# Side-chain swaps in a nanobody against Immunity protein 51

The target is Immunity protein 51 from Actinomycetes.

Target sequence: MTIKLHDFDGEHSLTLDVGGLAADAAVVDAEHEPNGYFWEGLVRFAWPDIAERLDFDSEAGMFCAVGSPSDLALLKTAVESVITSPEAVRDIIARAETSGFEFDD

Starting nanobody, numbered sequentially like the target: QVQLVETGGGLVQPGGSLRLSCAASGFRVNKSRVGWARQVPGKGLEWVSRIYSNGRTYYQDSVKGRFTISRDNAKSTVYLQMNSLKPEDTAVYYCAKRVYSDYTVRILWGQGTQVTVSS

Computed backbone of the complex, before any changes:
Amino acid sequence: MTIKLHDFDGEHSLTLDVGGLAADAAVVDAEHEPNGYFWEGLVRFAWPDIAERLDFDSEAGMFCAVGSPSDLALLKTAVESVITSPEAVRDIIARAETSGFEFDD
Amino acid sequence: QVQLVETGGGLVQPGGSLRLSCAASGFRVNKSRVGWARQVPGKGLEWVSRIYSNGRTYYQDSVKGRFTISRDNAKSTVYLQMNSLKPEDTAVYYCAKRVYSDYTVRILWGQGTQVTVSS
């Protein structure tokens, strides 16, 4: 599965292994790298309220968020909606760049 | 590949100070959760401090006000500044990072650095 939920000693996390996603071409076309840091930035920009309640532990090959099961369930739905939609990703990137948001990709 | 190397341990008198360093590779220290744990003689491992990706910190009660965790992304290093050291702080100190695979999470530990607080 592309998105995984973990429970490690009562601490919950969500991971997304990057690469091979439908939206990757839109990220590359926008001159960004579709790595774990890019997806973390996109989440911080597009869903700031959820992101503020989470911690992150991303790597170049993996987006990672840590938090409550309920917040991670909301995040899972949000991430699924963008990684499957090049159009959604293009829109979010355009809005982020217009607002001066900087991705750490 | 994630790697962690601790340095800065040694022998110090009660009331003294030491600064531990955790040289990290394979990830960005300012985007990650990194912690310090210690192995006290005759006891198990215990968490001492942690820095979260957003810069918030955690300290165990026994070290609050004496220890400070910090990071320097340019040097890929996490620090533990230990002041007002007590004999009870004697331990092997480990830097720690969570690592993730498809179905498991585990803690990656460095080799450890000995801190001895003795007269």
């Amino acid at each position: 599965m592309t998105i995984k939920l973990h429970d490690f000693d009562g601490e919950h996390s969500l991971t997304l292994d990057v690469g091979g996603l439908a939206a990757d071409a839109a990220v590359v076309d926008a001159e960004h790298e579709p790595n774990g840091y890019f997806w973390e930035g996109l989440v911080r920009f597009a869903w700031p309220d959820i992101a503020e309640r989470l911690d992150f532990d991303s790597e170049a090959g993996m987006f990672c968020a840590v938090g409550s099961p309920s917040d991670l369930a909301l995040l899972k739905t949000a991430v699924e909606s963008v990684i499957t939609s090049p159009e959604a990703v293009r829109d979010i990137i355009a809005r982020a760049e217009t607002s001066g948001f900087e991705f750490d990709d | 590949q994630v790697q962690l190397v601790e340095t800065g341990g040694g022998l110090v008198q009660p009331g003294g100070s030491l600064r531990l360093s955790c040289a990290a590779s394979g990830f960005r220290v300012n985007k990650s959760r990194v912690g310090w744990a210690r192995q006290v003689p005759g006891k198990g491992l215990e968490w001492v401090s942690r820095i979260y990706s957003n810069g918030r910190t955690y300290y165990q009660d026994s070290v609050k006000g004496r220890f400070t965790i910090s990071r320097d992304n340019a040097k890929s290093t996490v620090y533990l500044q230990m002041n007002s050291l007590k004999p009870e702080d004697t331990a092997v100190y480990y830097c720690a990072k969570r690592v993730y695979s498809d179905y498991t999470v585990r803690i990656l530990w460095g080799q450890g650095t000995q801190v001895t607080v003795s007269s």

Every structure and every effect on binding described here comes from computation, not from experiment.

## CDR1 and the target's acidic residues

The first step swaps R to G at position 33, in the binder's CDR1, and is predicted to be deleterious. R33 forms salt bridges with target E11 and D55 and lies against D55, D57 and V66. Glycine keeps only the backbone hydrogen bond to D57, and binder K97 also loses its salt bridge to that residue. New hydrogen bonds from binder Y52 and S53 apparently cannot replace a side chain that fills this site. The starting design remains the parent, the best design so far, on which each step builds.

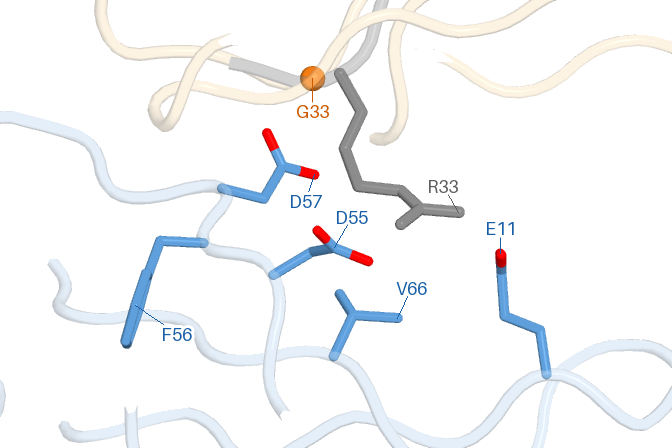
R to G at position 33 beside target E11, D55, D57 and V66, with the old side chain gray, the new one orange and target residues blue. The close-ups each come from a single predicted structure, whose polar contacts are dashed; some don't hold up in repeat predictions, and the text doesn't count them.

Step 2 combines K to W at position 31, in CDR1, with K to Y at position 97, in CDR3, and is computed to be strongly unfavorable. In the parent, K31 pairs with target E40 and D104, and K97 with target D57 and E59. The variant cannot be placed reliably on the target, so its contacts are unknown. Bulky neutral rings may suit these acidic sites poorly, but neither swap can be blamed alone.

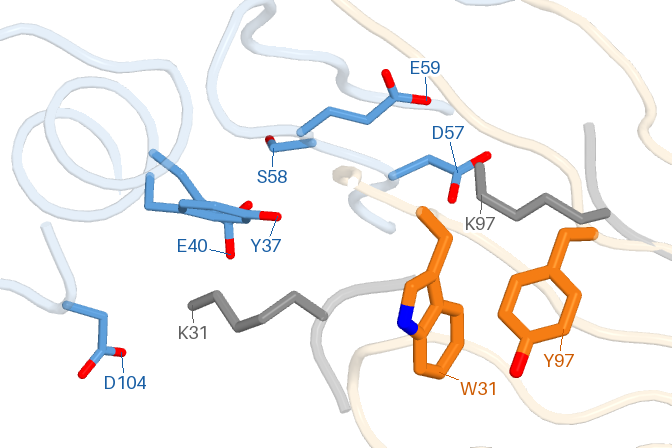
K to W at position 31 and K to Y at position 97, laid onto the parent's pose near target E40, D57, E59 and D104.

With R to K at position 28 in CDR1 and I to L at position 107 in CDR3, step 3 ranks lower than the parent. K28 still rests on target Y37 and hydrogen-bonds to the D104 backbone, and it adds a backbone hydrogen bond to Y37. L107 meets target F8 as isoleucine does. Only the packing of binder D102 against target K4 disappears, so the contacts offer little explanation.

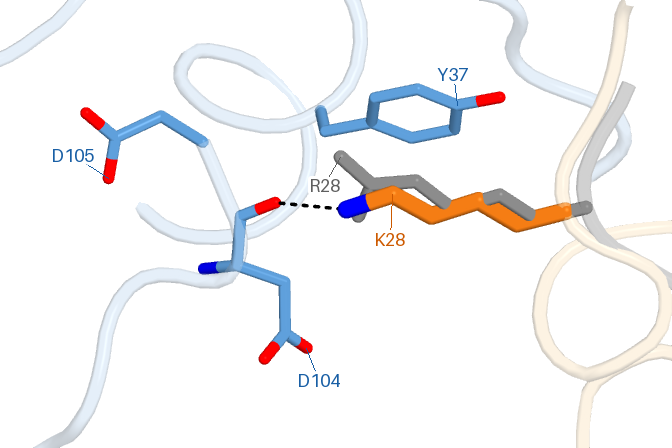
R to K at position 28, with target Y37, D104 and D105.

Step 4, R to V at position 28 alone, is expected to give a much weaker binder. Valine stays against target Y37 but loses the hydrogen bond to the backbone of D104. This suggests that the position needs reach and a hydrogen-bond donor as well as nonpolar contact.

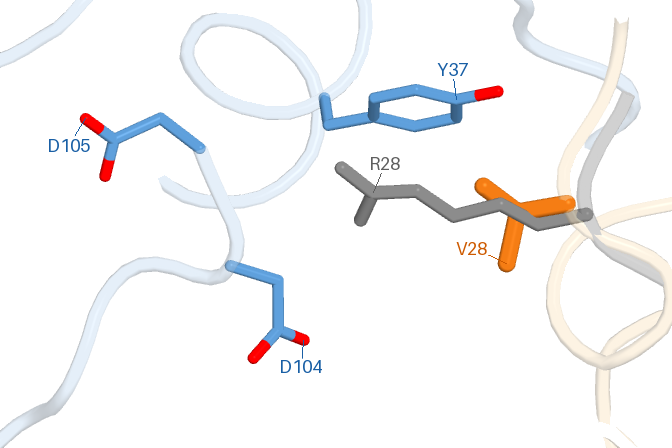
R to V at position 28, with target Y37, D104 and D105.

Step 5 joins R to K at position 28 with R to G at position 33 and ranks far lower. K28 preserves the contacts with target Y37 and D104, while G33 again gives up its salt bridges and packing. Binder K97 loses its bridge to target D57, and binder D102 its packing against K4. The drop exceeds that for G33 alone, hinting that lysine is an imperfect substitute at position 28.

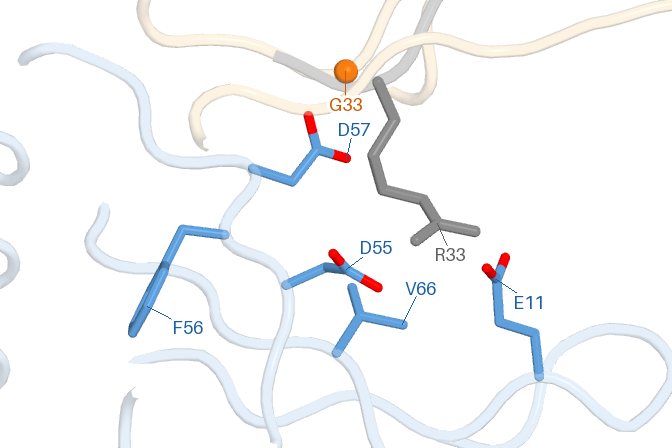
R to G at position 33, with target E11, D55, D57 and V66.

In step 6, R to F at position 33 and R to G at position 98, in CDR3, are together predicted to be highly deleterious. Both parent arginines form salt bridges with target E11, and R33 also pairs with D55. No dependable arrangement of the complex emerges for the variant. A plausible cause is that neither new side chain offers these carboxylates a polar partner.

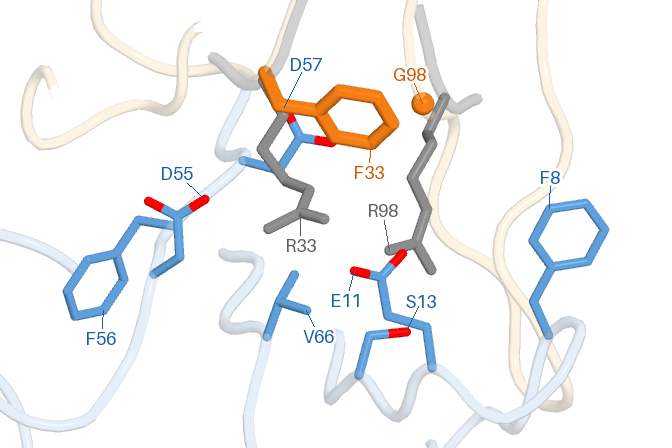
R to F at position 33 and R to G at position 98, laid onto the parent's pose near target F8, E11, D55 and D57.

## CDR3 and the target's strands

Step 7 swaps D to I at position 102 and is predicted to be neutral. D102 forms a salt bridge with target K4 but also sits near the like-charged D17. Isoleucine only grazes K4, H6, D17 and M62, and binder Y100 loses its packing against M62. Removing an attraction and a repulsion together may roughly cancel. The swap is not kept.

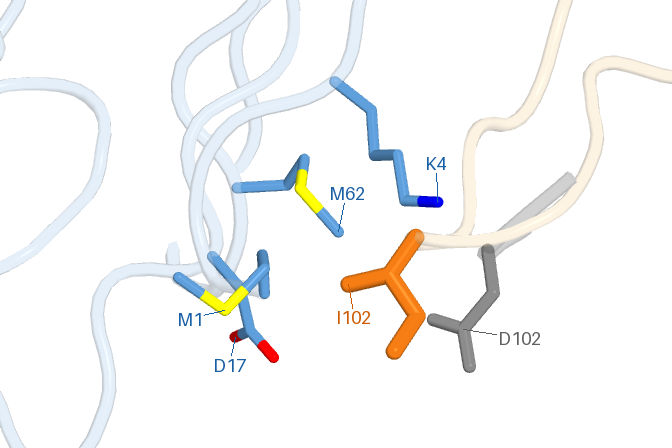
D to I at position 102, with target K4, D17 and M62.

R to N at position 98, in step 8, is computed to be favorable. The arginine's salt bridge and packing with target E11 give way to a hydrogen bond to the same residue. The contacts alone do not explain the gain, though a compact neutral amide may fit better where binder R33 already supplies E11 with a positive partner. This variant becomes the parent.

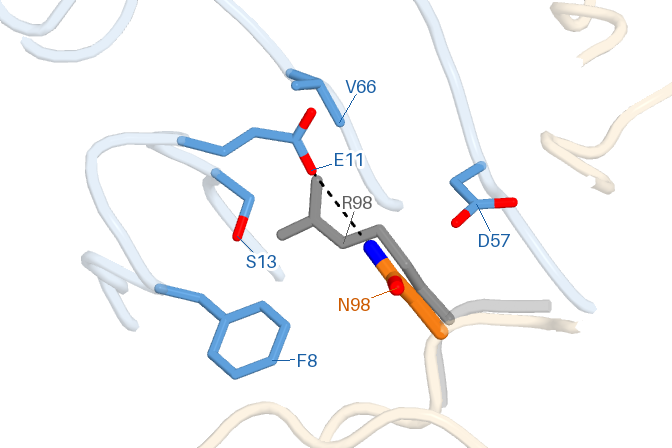
R to N at position 98, with target F8, E11 and S13.

Step 9, Y to F at position 103, ranks level with the new parent. Here Y103 only brushes target K4 and H6, and phenylalanine makes no persistent contact. The hydroxyl seems to contribute little, and the parent keeps its tyrosine.

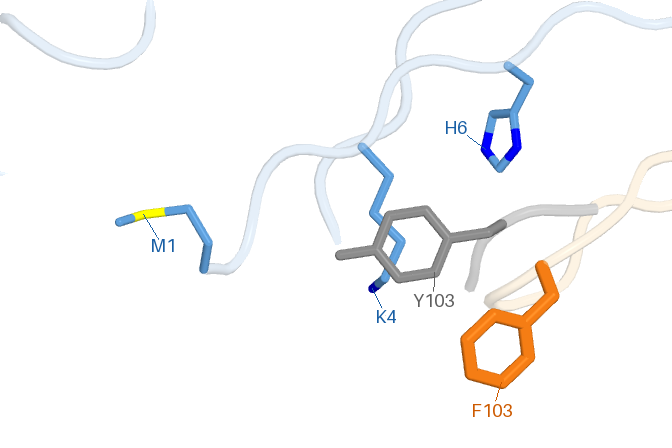
Y to F at position 103, with target M1, K4 and H6.

## The target loop from D55 to E59

Step 10 pairs S to A at position 32, in CDR1, with Y to F at position 52, in CDR2, and is predicted to be beneficial. Each swap removes a hydroxyl. Residue 32 stays in marginal contact with target F56 and D57, while the ring at position 52 eases away from D55. Backbone hydrogen bonds appear from binder R28 to target Y37 and from binder N54 to target D55. The gain may therefore reflect a small resettling of the loops, although neither swap is isolated. Both are carried forward.

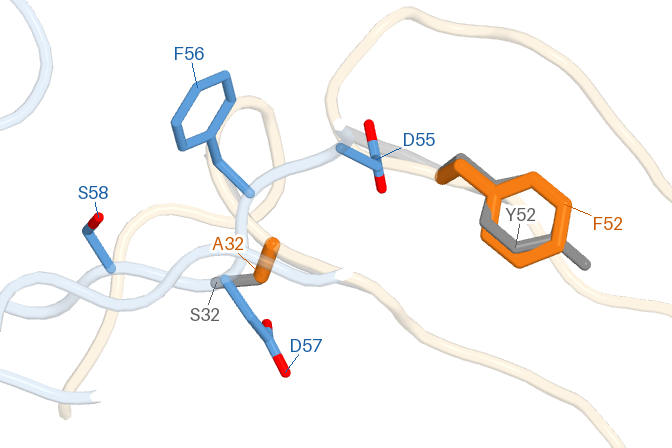
S to A at position 32 and Y to F at position 52, with target D55, F56, D57 and S58.

In step 11, R to Y at position 33 is predicted to be neutral. Tyrosine gives up the salt bridges but lies against target E11, D55, D57 and V66, hydrogen-bonds to D55 and retains the backbone bond to D57. Binder N54 also gains contact with D55. Bulk with a polar tip can apparently stand in for charge here. The parent retains R33.

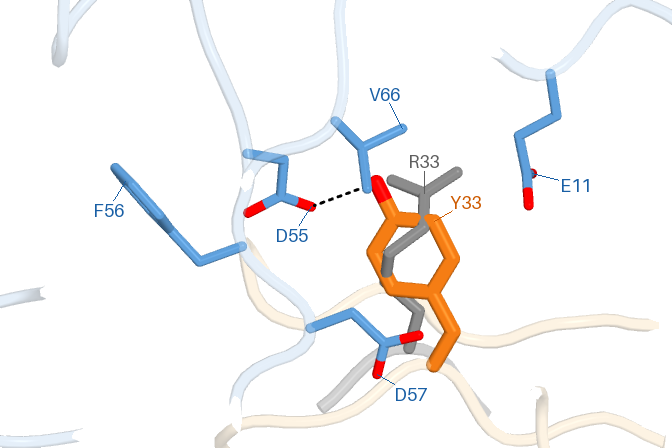
R to Y at position 33, with target E11, D55, D57 and V66.

A weaker binder is expected from step 12, K to R at position 97 in CDR3. Arginine keeps the salt bridges to target D57 and E59, adding a hydrogen bond to the D57 backbone and packing against E59. These contacts do not account for the decline, though the larger group may be harder to accommodate against the loop. K97 stays.

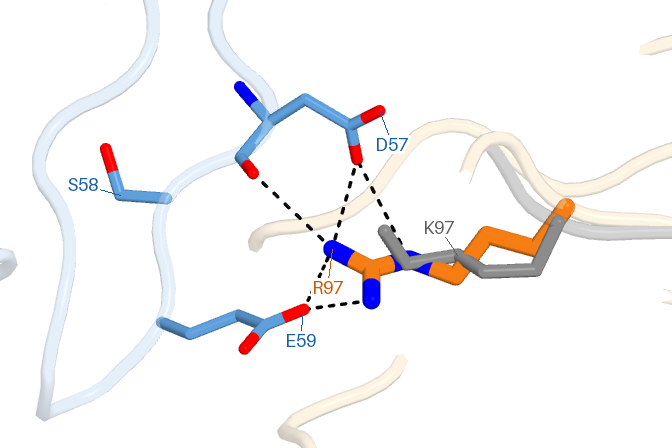
K to R at position 97, with target D57, S58 and E59.

Step 13 makes a swap in each CDR: R to Y at position 33, N to W at position 54 and Y to R at position 100. The set is computed to be strongly unfavorable. Y33 now contacts only target D57. W54 trades a backbone hydrogen bond to target D55 for packing against R44, A51 and F56. R100 forms salt bridges with target E11 and D57 but lacks the tyrosine's contact with T15. Meanwhile, binder R50 and K97 lose their bridges to E11 and D57, respectively. R100 may compete for acids that already have partners, but its effect cannot be separated from the others. The parent is unchanged.

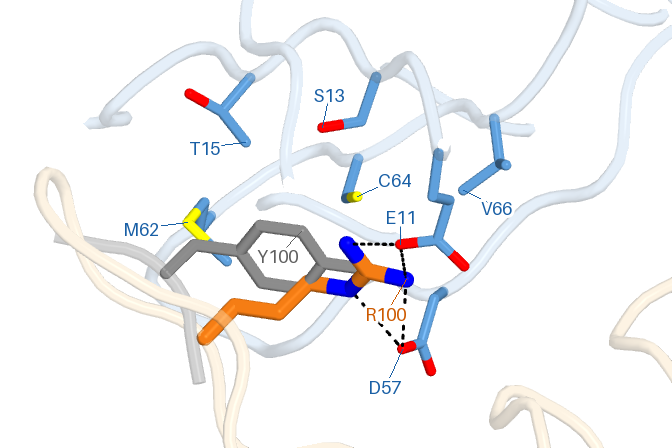
Y to R at position 100, with target E11, T15, D57, M62 and C64.

## The patches around target Y37 and K4

Step 14 brings K to H at position 31, F to L at position 52 and D to L at position 102, and the result is expected to be a stronger binder. K31 forms salt bridges with target E40 and D104 but lies near the positive R44. H31 instead packs against and hydrogen-bonds to both acids, keeps the contact with Y37 and adds a backbone-to-backbone hydrogen bond with target S58. L52 settles against target D55, and L102 rests on K4 without placing a negative charge near D17. Binder R28 also gains a salt bridge to D104, while Y100 loses its packing against M62. Closer fit and relief of like-charge repulsion are plausible causes, with the credit belonging to the set. All three swaps enter the parent.

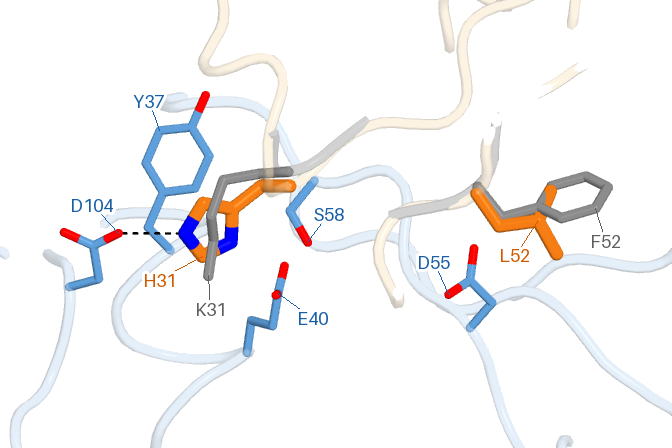
K to H at position 31 and F to L at position 52, with target Y37, E40, D55, S58 and D104.

Step 15 combines R to Y at position 28, H to N at position 31 and N to H at position 98, and it ranks lower. Y28 holds on to target Y37 but loses the salt bridge and hydrogen bond with D104. N31 still hydrogen-bonds to target E40 and D104, without histidine's packing against them or its bond to S58. H98 matches N98 in touching target F8 and hydrogen-bonding to E11. The lost contacts point tentatively to CDR1, and none of the swaps is kept.

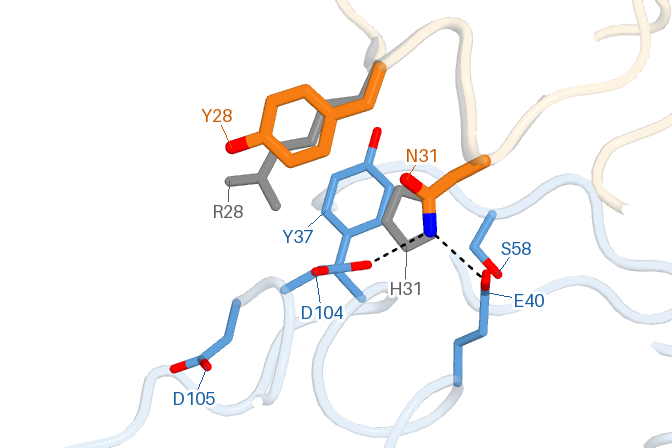
H to N at position 31 and R to Y at position 28, with target Y37, E40, S58 and D104.

Step 16 applies Y to F at position 103 to the current parent and is predicted to be neutral. Y103 leans on target K4, whereas phenylalanine only skims K4 and H6. This CDR3 contact appears to carry little weight, and the parent stands.

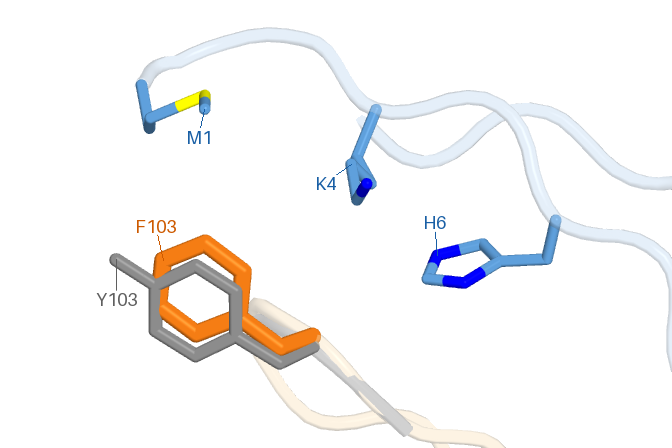
Y to F at position 103, with target M1, K4 and H6.

## The interface as a whole

The highest-ranked design comes from step 14 and is expected to be a much stronger binder than the start, from which it differs by H31, A32, L52, N98 and L102.

Final sequence: QVQLVETGGGLVQPGGSLRLSCAASGFRVNHARVGWARQVPGKGLEWVSRILSNGRTYYQDSVKGRFTISRDNAKSTVYLQMNSLKPEDTAVYYCAKNVYSLYTVRILWGQGTQVTVSS

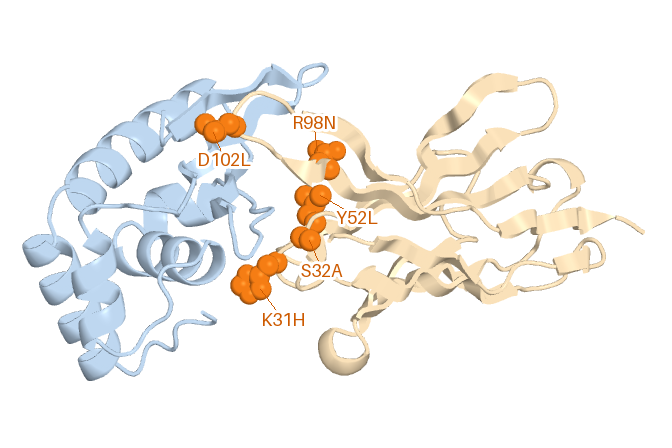
The whole final complex, with the target pale blue, the binder pale orange and the side chains that differ from the start as orange spheres.

The predictions favor a binder that meets this acidic surface with selectively placed positive charges. At position 28 they prefer arginine, which spans target Y37 and D104. Position 33 calls for a large side chain with a polar tip, arginine or tyrosine, among target E11, D55, D57 and V66. At position 97, lysine is preferred to arginine beside target D57 and E59, and at position 98, asparagine is preferred to arginine beside E11.

Histidine at position 31, alanine at 32 and leucine at 52 and 102 are favored only as parts of combinations. Binder Y100 covers target T15, D57 and C64, and V105 and I107 provide nonpolar contact with F8, although no step isolates their contributions. Position 103 accepts either tyrosine or phenylalanine.

The predictions disfavor shortening R28, emptying position 33, placing bulky aromatics at positions 31 and 97 together, and stripping the polar groups from positions 33 and 98 together. They also caution against judging a swap by its new salt bridges or contacts alone, since on this target a well-fitting neutral side chain can rank as high as a charged one, or higher.